# Mutating a nanobody against a bacterial polyketide cyclase-like protein

The target is a bacterial protein of the polyketide cyclase / dehydrase and lipid transport family, possibly a single domain of it. The binder is a 113-residue nanobody.

Target sequence: MSVISFKCTVQAPIENIWKTLMDEVEHPDAYNNGILGVSILERFHDGVLRSVKVPDADVREKVLYDYENKTVESKLVGHPSLVGVIRKVISPNIEDPQSHILESHIEWETIDDRVDGMIRRNMESFITKGLERVKERAEAIQA

Starting nanobody: QVQLQESGGGLVQPGGSLRLSCAASGTITRFHFAGWYRQAPGKERELVASIINIGMRLYAESVEGRFTISRDNVKNTLYLQMNSLKPEDTAMYYCRDFDSGSWGQGTQVTVSS

The site on the target combines a largely hydrophobic helical face (Arg114, Val115, Met118, Ile119, Asn122, Met123), strand residues Val54, Ala57 and Val59, and loops carrying Asp56, His79 to Leu82, and Thr110 to Asp112. Numbering is sequential along each chain, with no antibody scheme applied.

All structures and changes in binding here are predictions, not measurements. Each trial mutates the template, meaning the best nanobody so far, and is compared with it.

## 1. I54K and G55E

With I54K and G55E in CDR2, computed binding goes down sharply. The binder's Ile54 packs against target Val59, Leu76 and Leu82, while its Gly55 only grazes target Val54 and Pro55. The variant has no reliable pose, so its contacts are unknown. A lysine charge probably suits that greasy patch poorly, though the glutamate may also contribute.

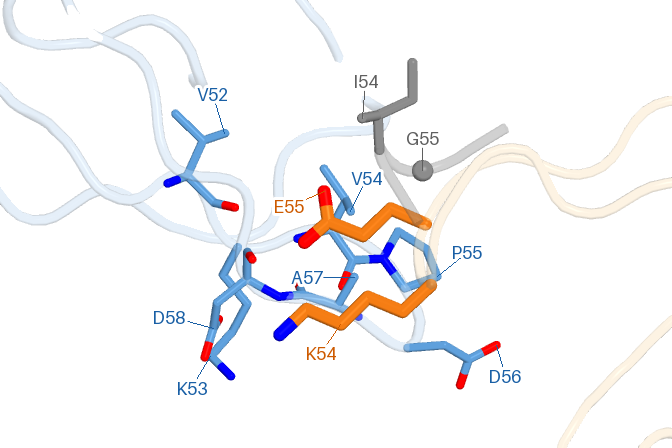
I54K and G55E laid onto the template's pose near target Val54, Pro55 and Asp56, with old side chains gray, new ones orange and target residues blue. Only one of the repeated predictions is pictured each time, with dashes for its possible hydrogen bonds; some don't hold up in repeat predictions, and the text doesn't count them.

## 2. F33W and L58I

Combining F33W in CDR1 with L58I in CDR2 gives a variant that underperforms badly in silico. In the template, Phe33 rests on target Ser81, Thr110 and Val115, and Leu58 on target Met118, Ile119 and Asn122. No convincing complex emerges. Both replacements are hydrophobic, so shape is the likelier problem, whether the larger indole or isoleucine's branch next to the backbone.

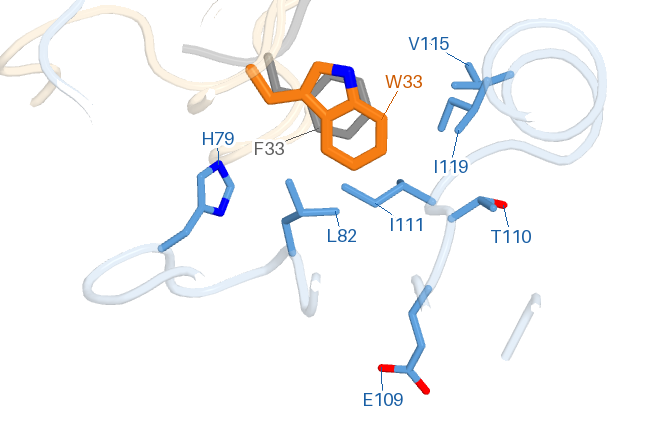
F33W beside target His79, Leu82, Thr110 and Val115.

## 3. G55A and R96K

G55A in CDR2 plus R96K in CDR3 makes computed binding go down. The binder's Arg96 forms a salt bridge with target Asp112, despite sitting near target Arg114. Lysine keeps the charge but lacks arginine's broad hydrogen-bonding head, and alanine restricts a backbone that glycine leaves flexible. Either could matter, and the pose is too uncertain to tell.

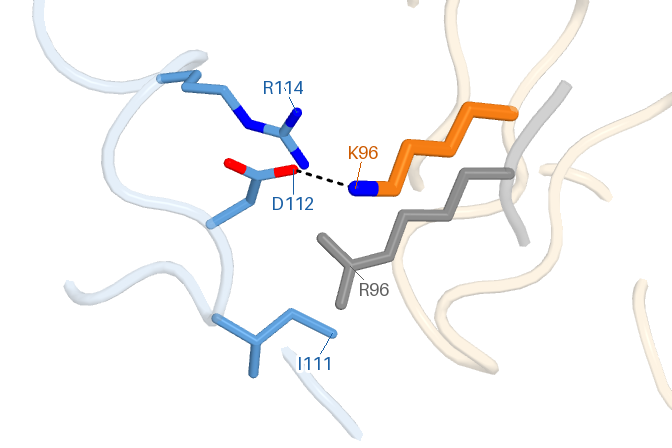
R96K near target Ile111, Asp112 and Arg114.

## 4. L58P

On its own, L58P outperforms the template in silico. Proline keeps the packing on target Met118 and Ile119 but gives up leucine's contact with Asn122. The binder's Met56 picks up that target residue, and its Asn53 now meets target His79. The compact, rigid ring may help CDR2 settle against the site. L58P joins the template.

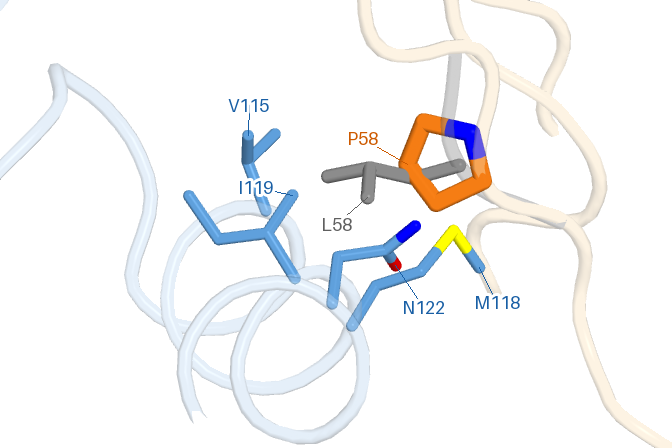
L58P against target Val115, Met118, Ile119 and Asn122.

## 5. R30N and H32N

Computed binding goes up with R30N and H32N, both in CDR1. Binder position 30 has no steady target contact before or after, and position 32 goes from none to brushing target Asp56. The binder's Asp99 also gains packing on target Pro80. These modest changes do not clearly explain the gain or assign it to one mutation. Both are carried forward.

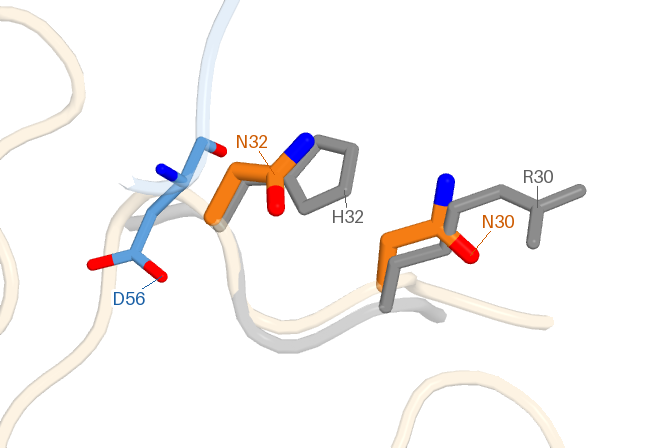
H32N and R30N, with target Asp56.

## 6. F33Y and I54R

The pair F33Y and I54R falls far short of the template in silico. The binder's Phe33 now lies against target His79, Ser81, Leu82 and Thr110, and its Ile54 against target Val59, Leu82 and Met123. The variant finds no dependable pose. Arginine brings charge to a nonpolar patch, as lysine did, and tyrosine's hydroxyl may be hard to accommodate too.

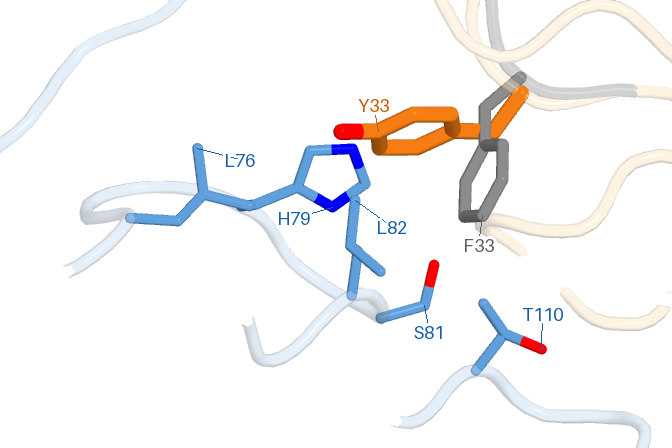
F33Y laid onto the template's pose, near target His79, Ser81, Leu82 and Thr110.

## 7. F33V and R57S

When F33V is paired with R57S in CDR2, computed binding goes down steeply. Of phenylalanine's target partners, valine keeps only Ser81. Serine cannot replace the salt bridge from binder Arg57 to target Asp56, and the framework's Arg71 loses its bridge to the same aspartate. A backbone hydrogen bond gained between binder Tyr59 and target Arg121 does not compensate. Lost charge pairing and thinner packing are both plausible causes.

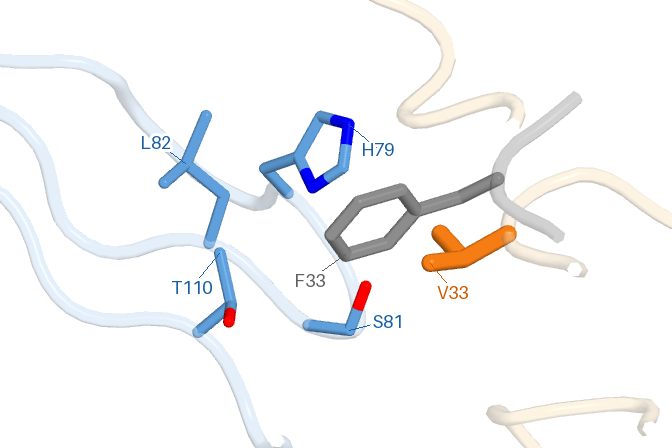
F33V beside target His79, Ser81, Leu82 and Thr110.

## 8. R96Y and D99S

Two CDR3 mutations, R96Y and D99S, together underperform by a wide margin in silico. Tyrosine makes no steady target contact, whereas Arg96 packs on target Ile111 and pairs with Asp112. Serine preserves Asp99's hydrogen bond to target Ser81 but not its packing on Pro80. The missing salt bridge is the leading suspect, even though a possible repulsion from target Arg114 disappears with it.

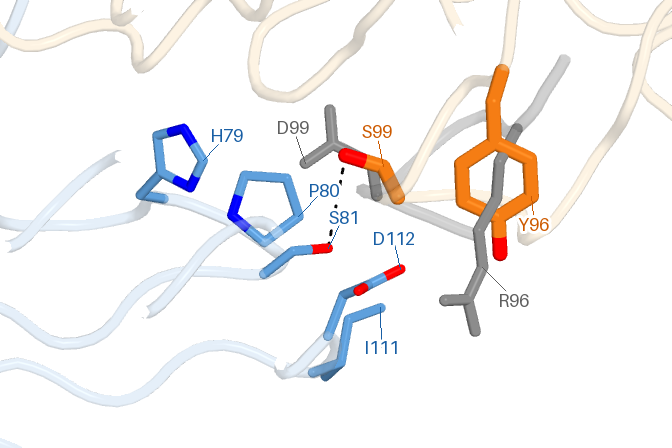
D99S and R96Y, with target Pro80, Ser81, Ile111 and Asp112.

## 9. I54E and D99N

I54E with D99N sends computed binding far down. No trustworthy pose remains to show whether the binder's Asn99 still hydrogen-bonds to target Ser81. Glutamate replaces an isoleucine that packs on target Val59, Leu82 and Met123. Charges of both signs have now fared poorly at binder position 54, which suggests a need for hydrophobicity, although each came with another mutation.

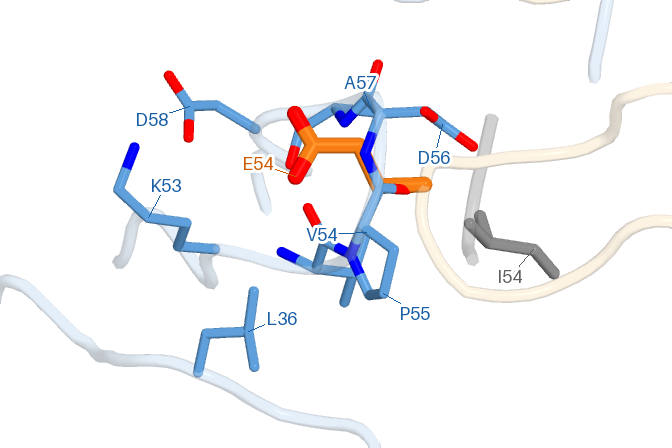
I54E laid onto the template's pose, near target Val54, Pro55, Asp56 and Ala57.

## 10. N32D and N53L

A variant carrying N32D and N53L heavily underperforms the template in silico. The binder's Asn53 packs on and hydrogen-bonds to target His79, and a leucine side chain cannot make that bond. Aspartate at binder position 32 would also put a negative charge near target Asp56. Without a credible pose, both explanations remain inferences.

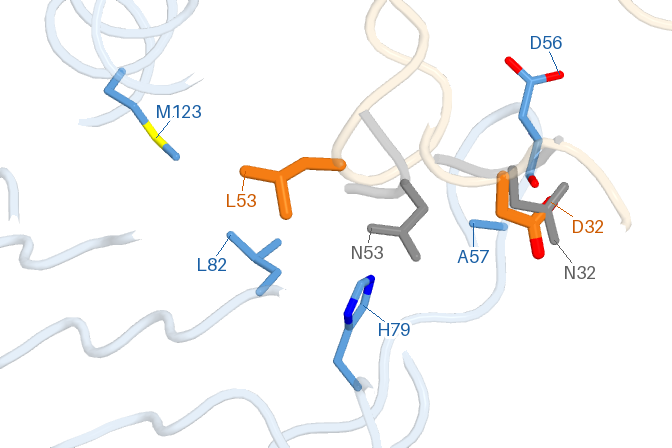
N53L and N32D laid onto the template's pose, near target Asp56, Ala57 and His79.

## 11. D99A and G101R

After D99A and G101R in CDR3, computed binding goes down a long way. Alanine only skims target Ser81, losing aspartate's hydrogen bond and its packing on target Pro80. Arginine finds no steady partner where glycine lightly touches target Ile111. The binder's Phe33 also loses target Thr110, and its Ile54 loses target Val59, so the loosening seems to spread beyond CDR3.

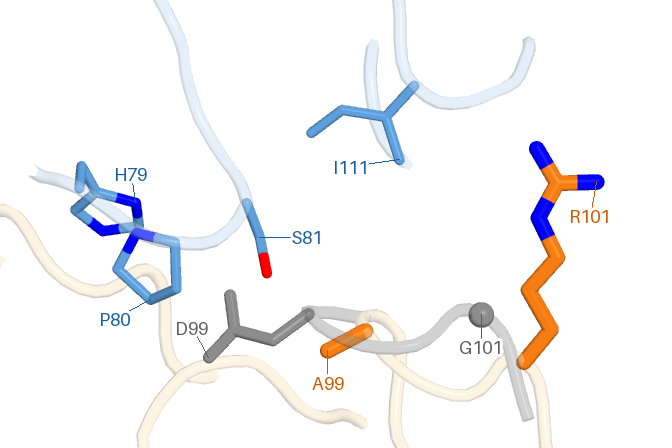
D99A and G101R, with target Pro80, Ser81 and Ile111.

## 12. P58V and D99T

P58V alongside D99T underperforms severely in silico, and the model cannot place the variant with confidence. Valine removes the rigid ring that sits on target Met118 and Ile119. Threonine is shorter than the aspartate that reaches target Pro80 and Ser81, and carries no charge. The two effects cannot be separated.

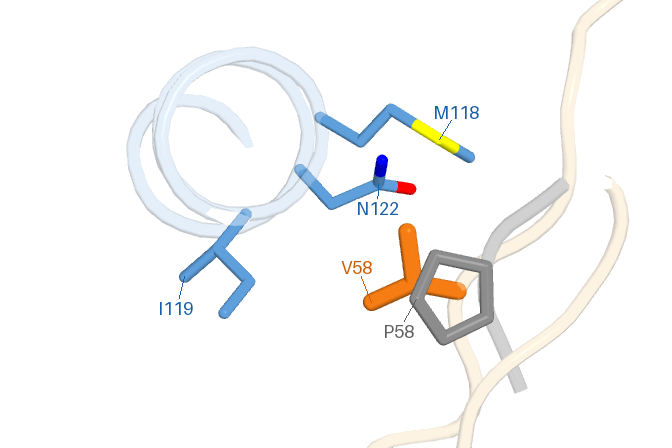
P58V near target Met118, Ile119 and Asn122.

## 13. F33Q

With F33Q alone, computed binding goes down drastically. The ring that packs on target His79, Ser81, Leu82 and Thr110 gives way to a flexible amide, and no well-defined pose survives. This drop belongs to binder position 33, which may tolerate a polar side chain poorly.

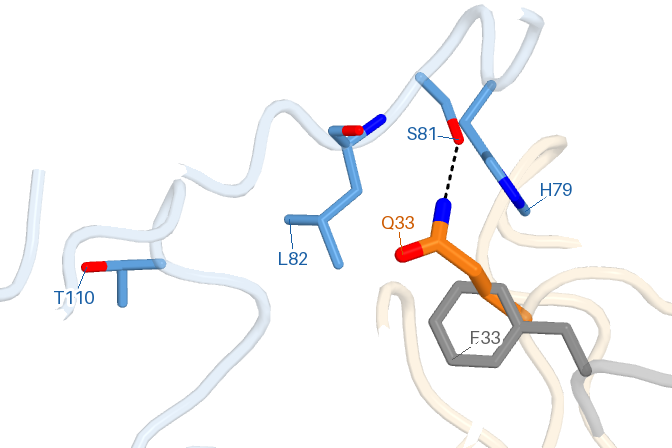
F33Q beside target His79, Ser81, Leu82 and Thr110.

## 14. F98Y

F98Y in CDR3 makes computed binding go up. Tyrosine packs on target Ile111 and Val115 just as phenylalanine does, with no hydrogen bond evident for its hydroxyl. The differences lie elsewhere: binder Asn32 hydrogen-bonds to the backbone of target Asp56, binder Ile54 reaches target Leu76, and binder Tyr59 makes a backbone hydrogen bond with target Arg121. Binder Asp99 loses target Pro80. A small adjustment of the whole fit may explain the gain, and F98Y is kept.

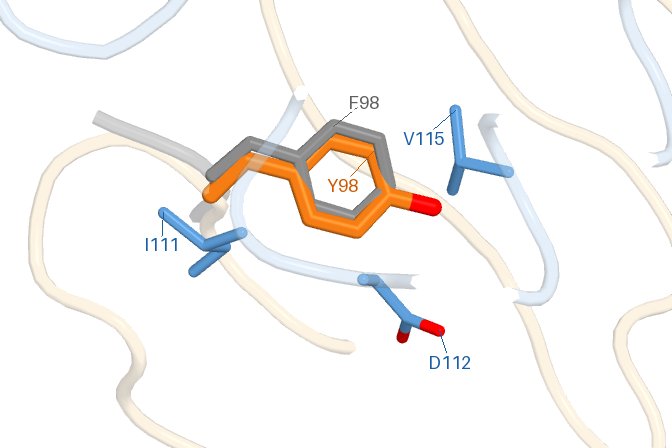
F98Y against target Ile111, Asp112 and Val115.

## 15. N53E

The single mutation N53E underperforms in silico. Glutamate still packs on target His79 but loses asparagine's hydrogen bond to it. Binder Asn32 and Ile51 also let go of target Asp56, and the bond from binder Tyr59 to target Arg121 disappears. The shorter, neutral amide seems better matched to this spot.

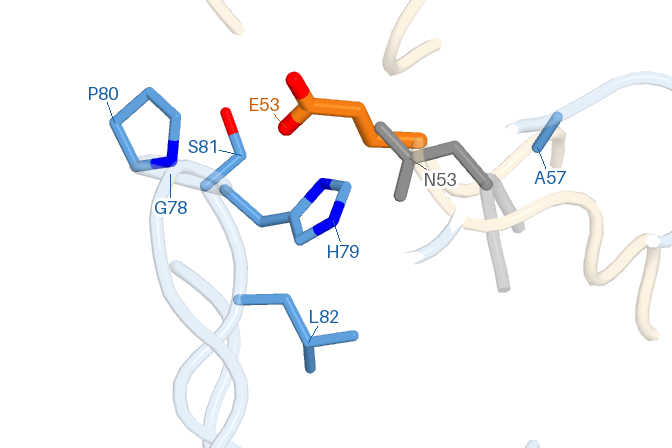
N53E among target Ala57, His79, Pro80 and Ser81.

## 16. F33V and Y98I

Together, F33V and Y98I outperform the template in silico. Valine only lightly touches phenylalanine's former target partners, along with Val115. Isoleucine keeps target Ile111 and Val115 and adds Asp112. Binder Asn32 trades its bond to target Asp56 for packing on Pro80, and binder Ile52 gains target Val115, while binder Ile51 and Ile54 lose target Asp56 and Leu76, respectively.

Two smaller hydrophobic side chains may let the surfaces nest differently. F33V also appeared in trial 7, so that loss may reflect R57S or the different background. Both mutations enter the template.

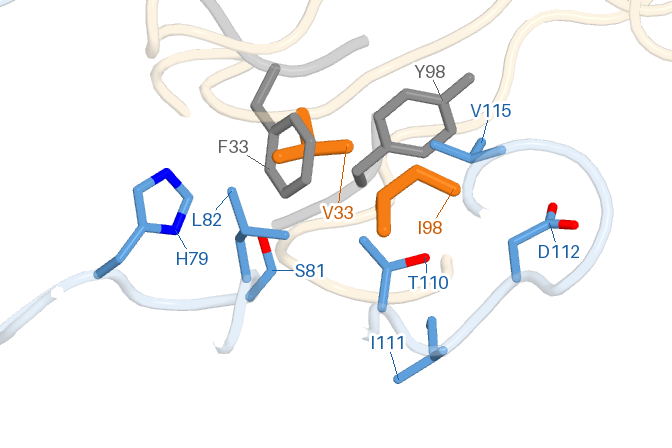
Y98I and F33V, with target Ser81, Thr110, Ile111, Asp112 and Val115.

## 17. P58Y and G101A

Computed binding goes down greatly with P58Y and G101A. The pose shifts: tyrosine lies on target Arg121 and Asn122 instead of proline's partners Met118 and Ile119, and alanine grazes target Arg114 instead of Ile111. Binder Leu47 and Ser50 gain helix contacts, but binder Tyr37 loses its hydrogen bond and packing with target Asp112, and binder Asn32 leaves target Pro80. The bulky ring may be pushing the nanobody out of register, though alanine could share the responsibility.

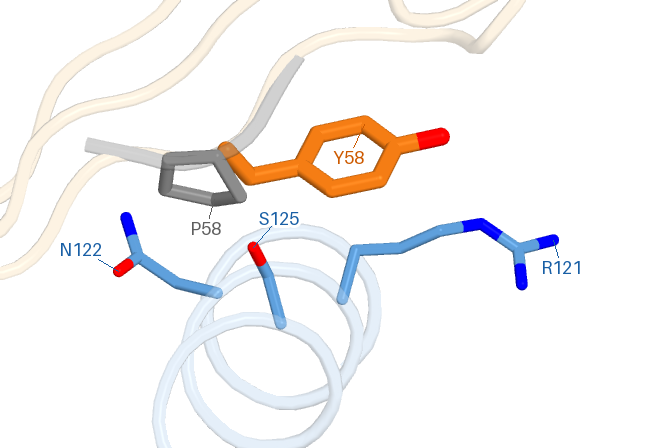
P58Y with the old binder laid onto the new pose, near target Arg121, Asn122 and Ser125.

## The resulting design

The best design comes from trial 16 and differs from the start by R30N, H32N, F33V, L58P and F98I. It far outperforms the starting nanobody in silico, with a confidently modelled interface.

Final nanobody: QVQLQESGGGLVQPGGSLRLSCAASGTITNFNVAGWYRQAPGKERELVASIINIGMRPYAESVEGRFTISRDNVKNTLYLQMNSLKPEDTAMYYCRDIDSGSWGQGTQVTVSS

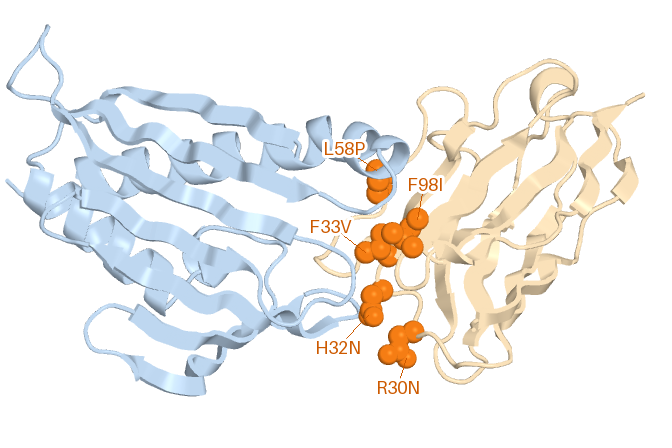
The final complex, with the target pale blue, the binder pale orange and side chains that differ from the start as orange spheres.

## What this target wants from a binder

The predictions favor hydrophobic cover for the target's helix from Val115 to Met123, supplied by binder Leu47, Ile52, Met56 and Pro58, although the first three were never varied. Proline at binder position 58 does better than leucine. Binder Ile54 covers target Val59 and Leu82, while the compact pair Val33 and Ile98 fits near the target's Thr110 to Val115 stretch.

They also favor specific polar partners around that core: binder Arg96 and Tyr37 for target Asp112, binder Arg57 and Arg71 for target Asp56, binder Asn53 for target His79, and binder Asp99 for target Ser81. Of these, only Asn53 was tested alone.

The clearest things to avoid in the binder are glutamine at 33 and glutamate at 53. Paired mutations also argue, less directly, against charge at 54, larger rings at 33, bulky or beta-branched side chains at 58, and replacing Arg57, Arg96, Asp99, Gly55 or Gly101.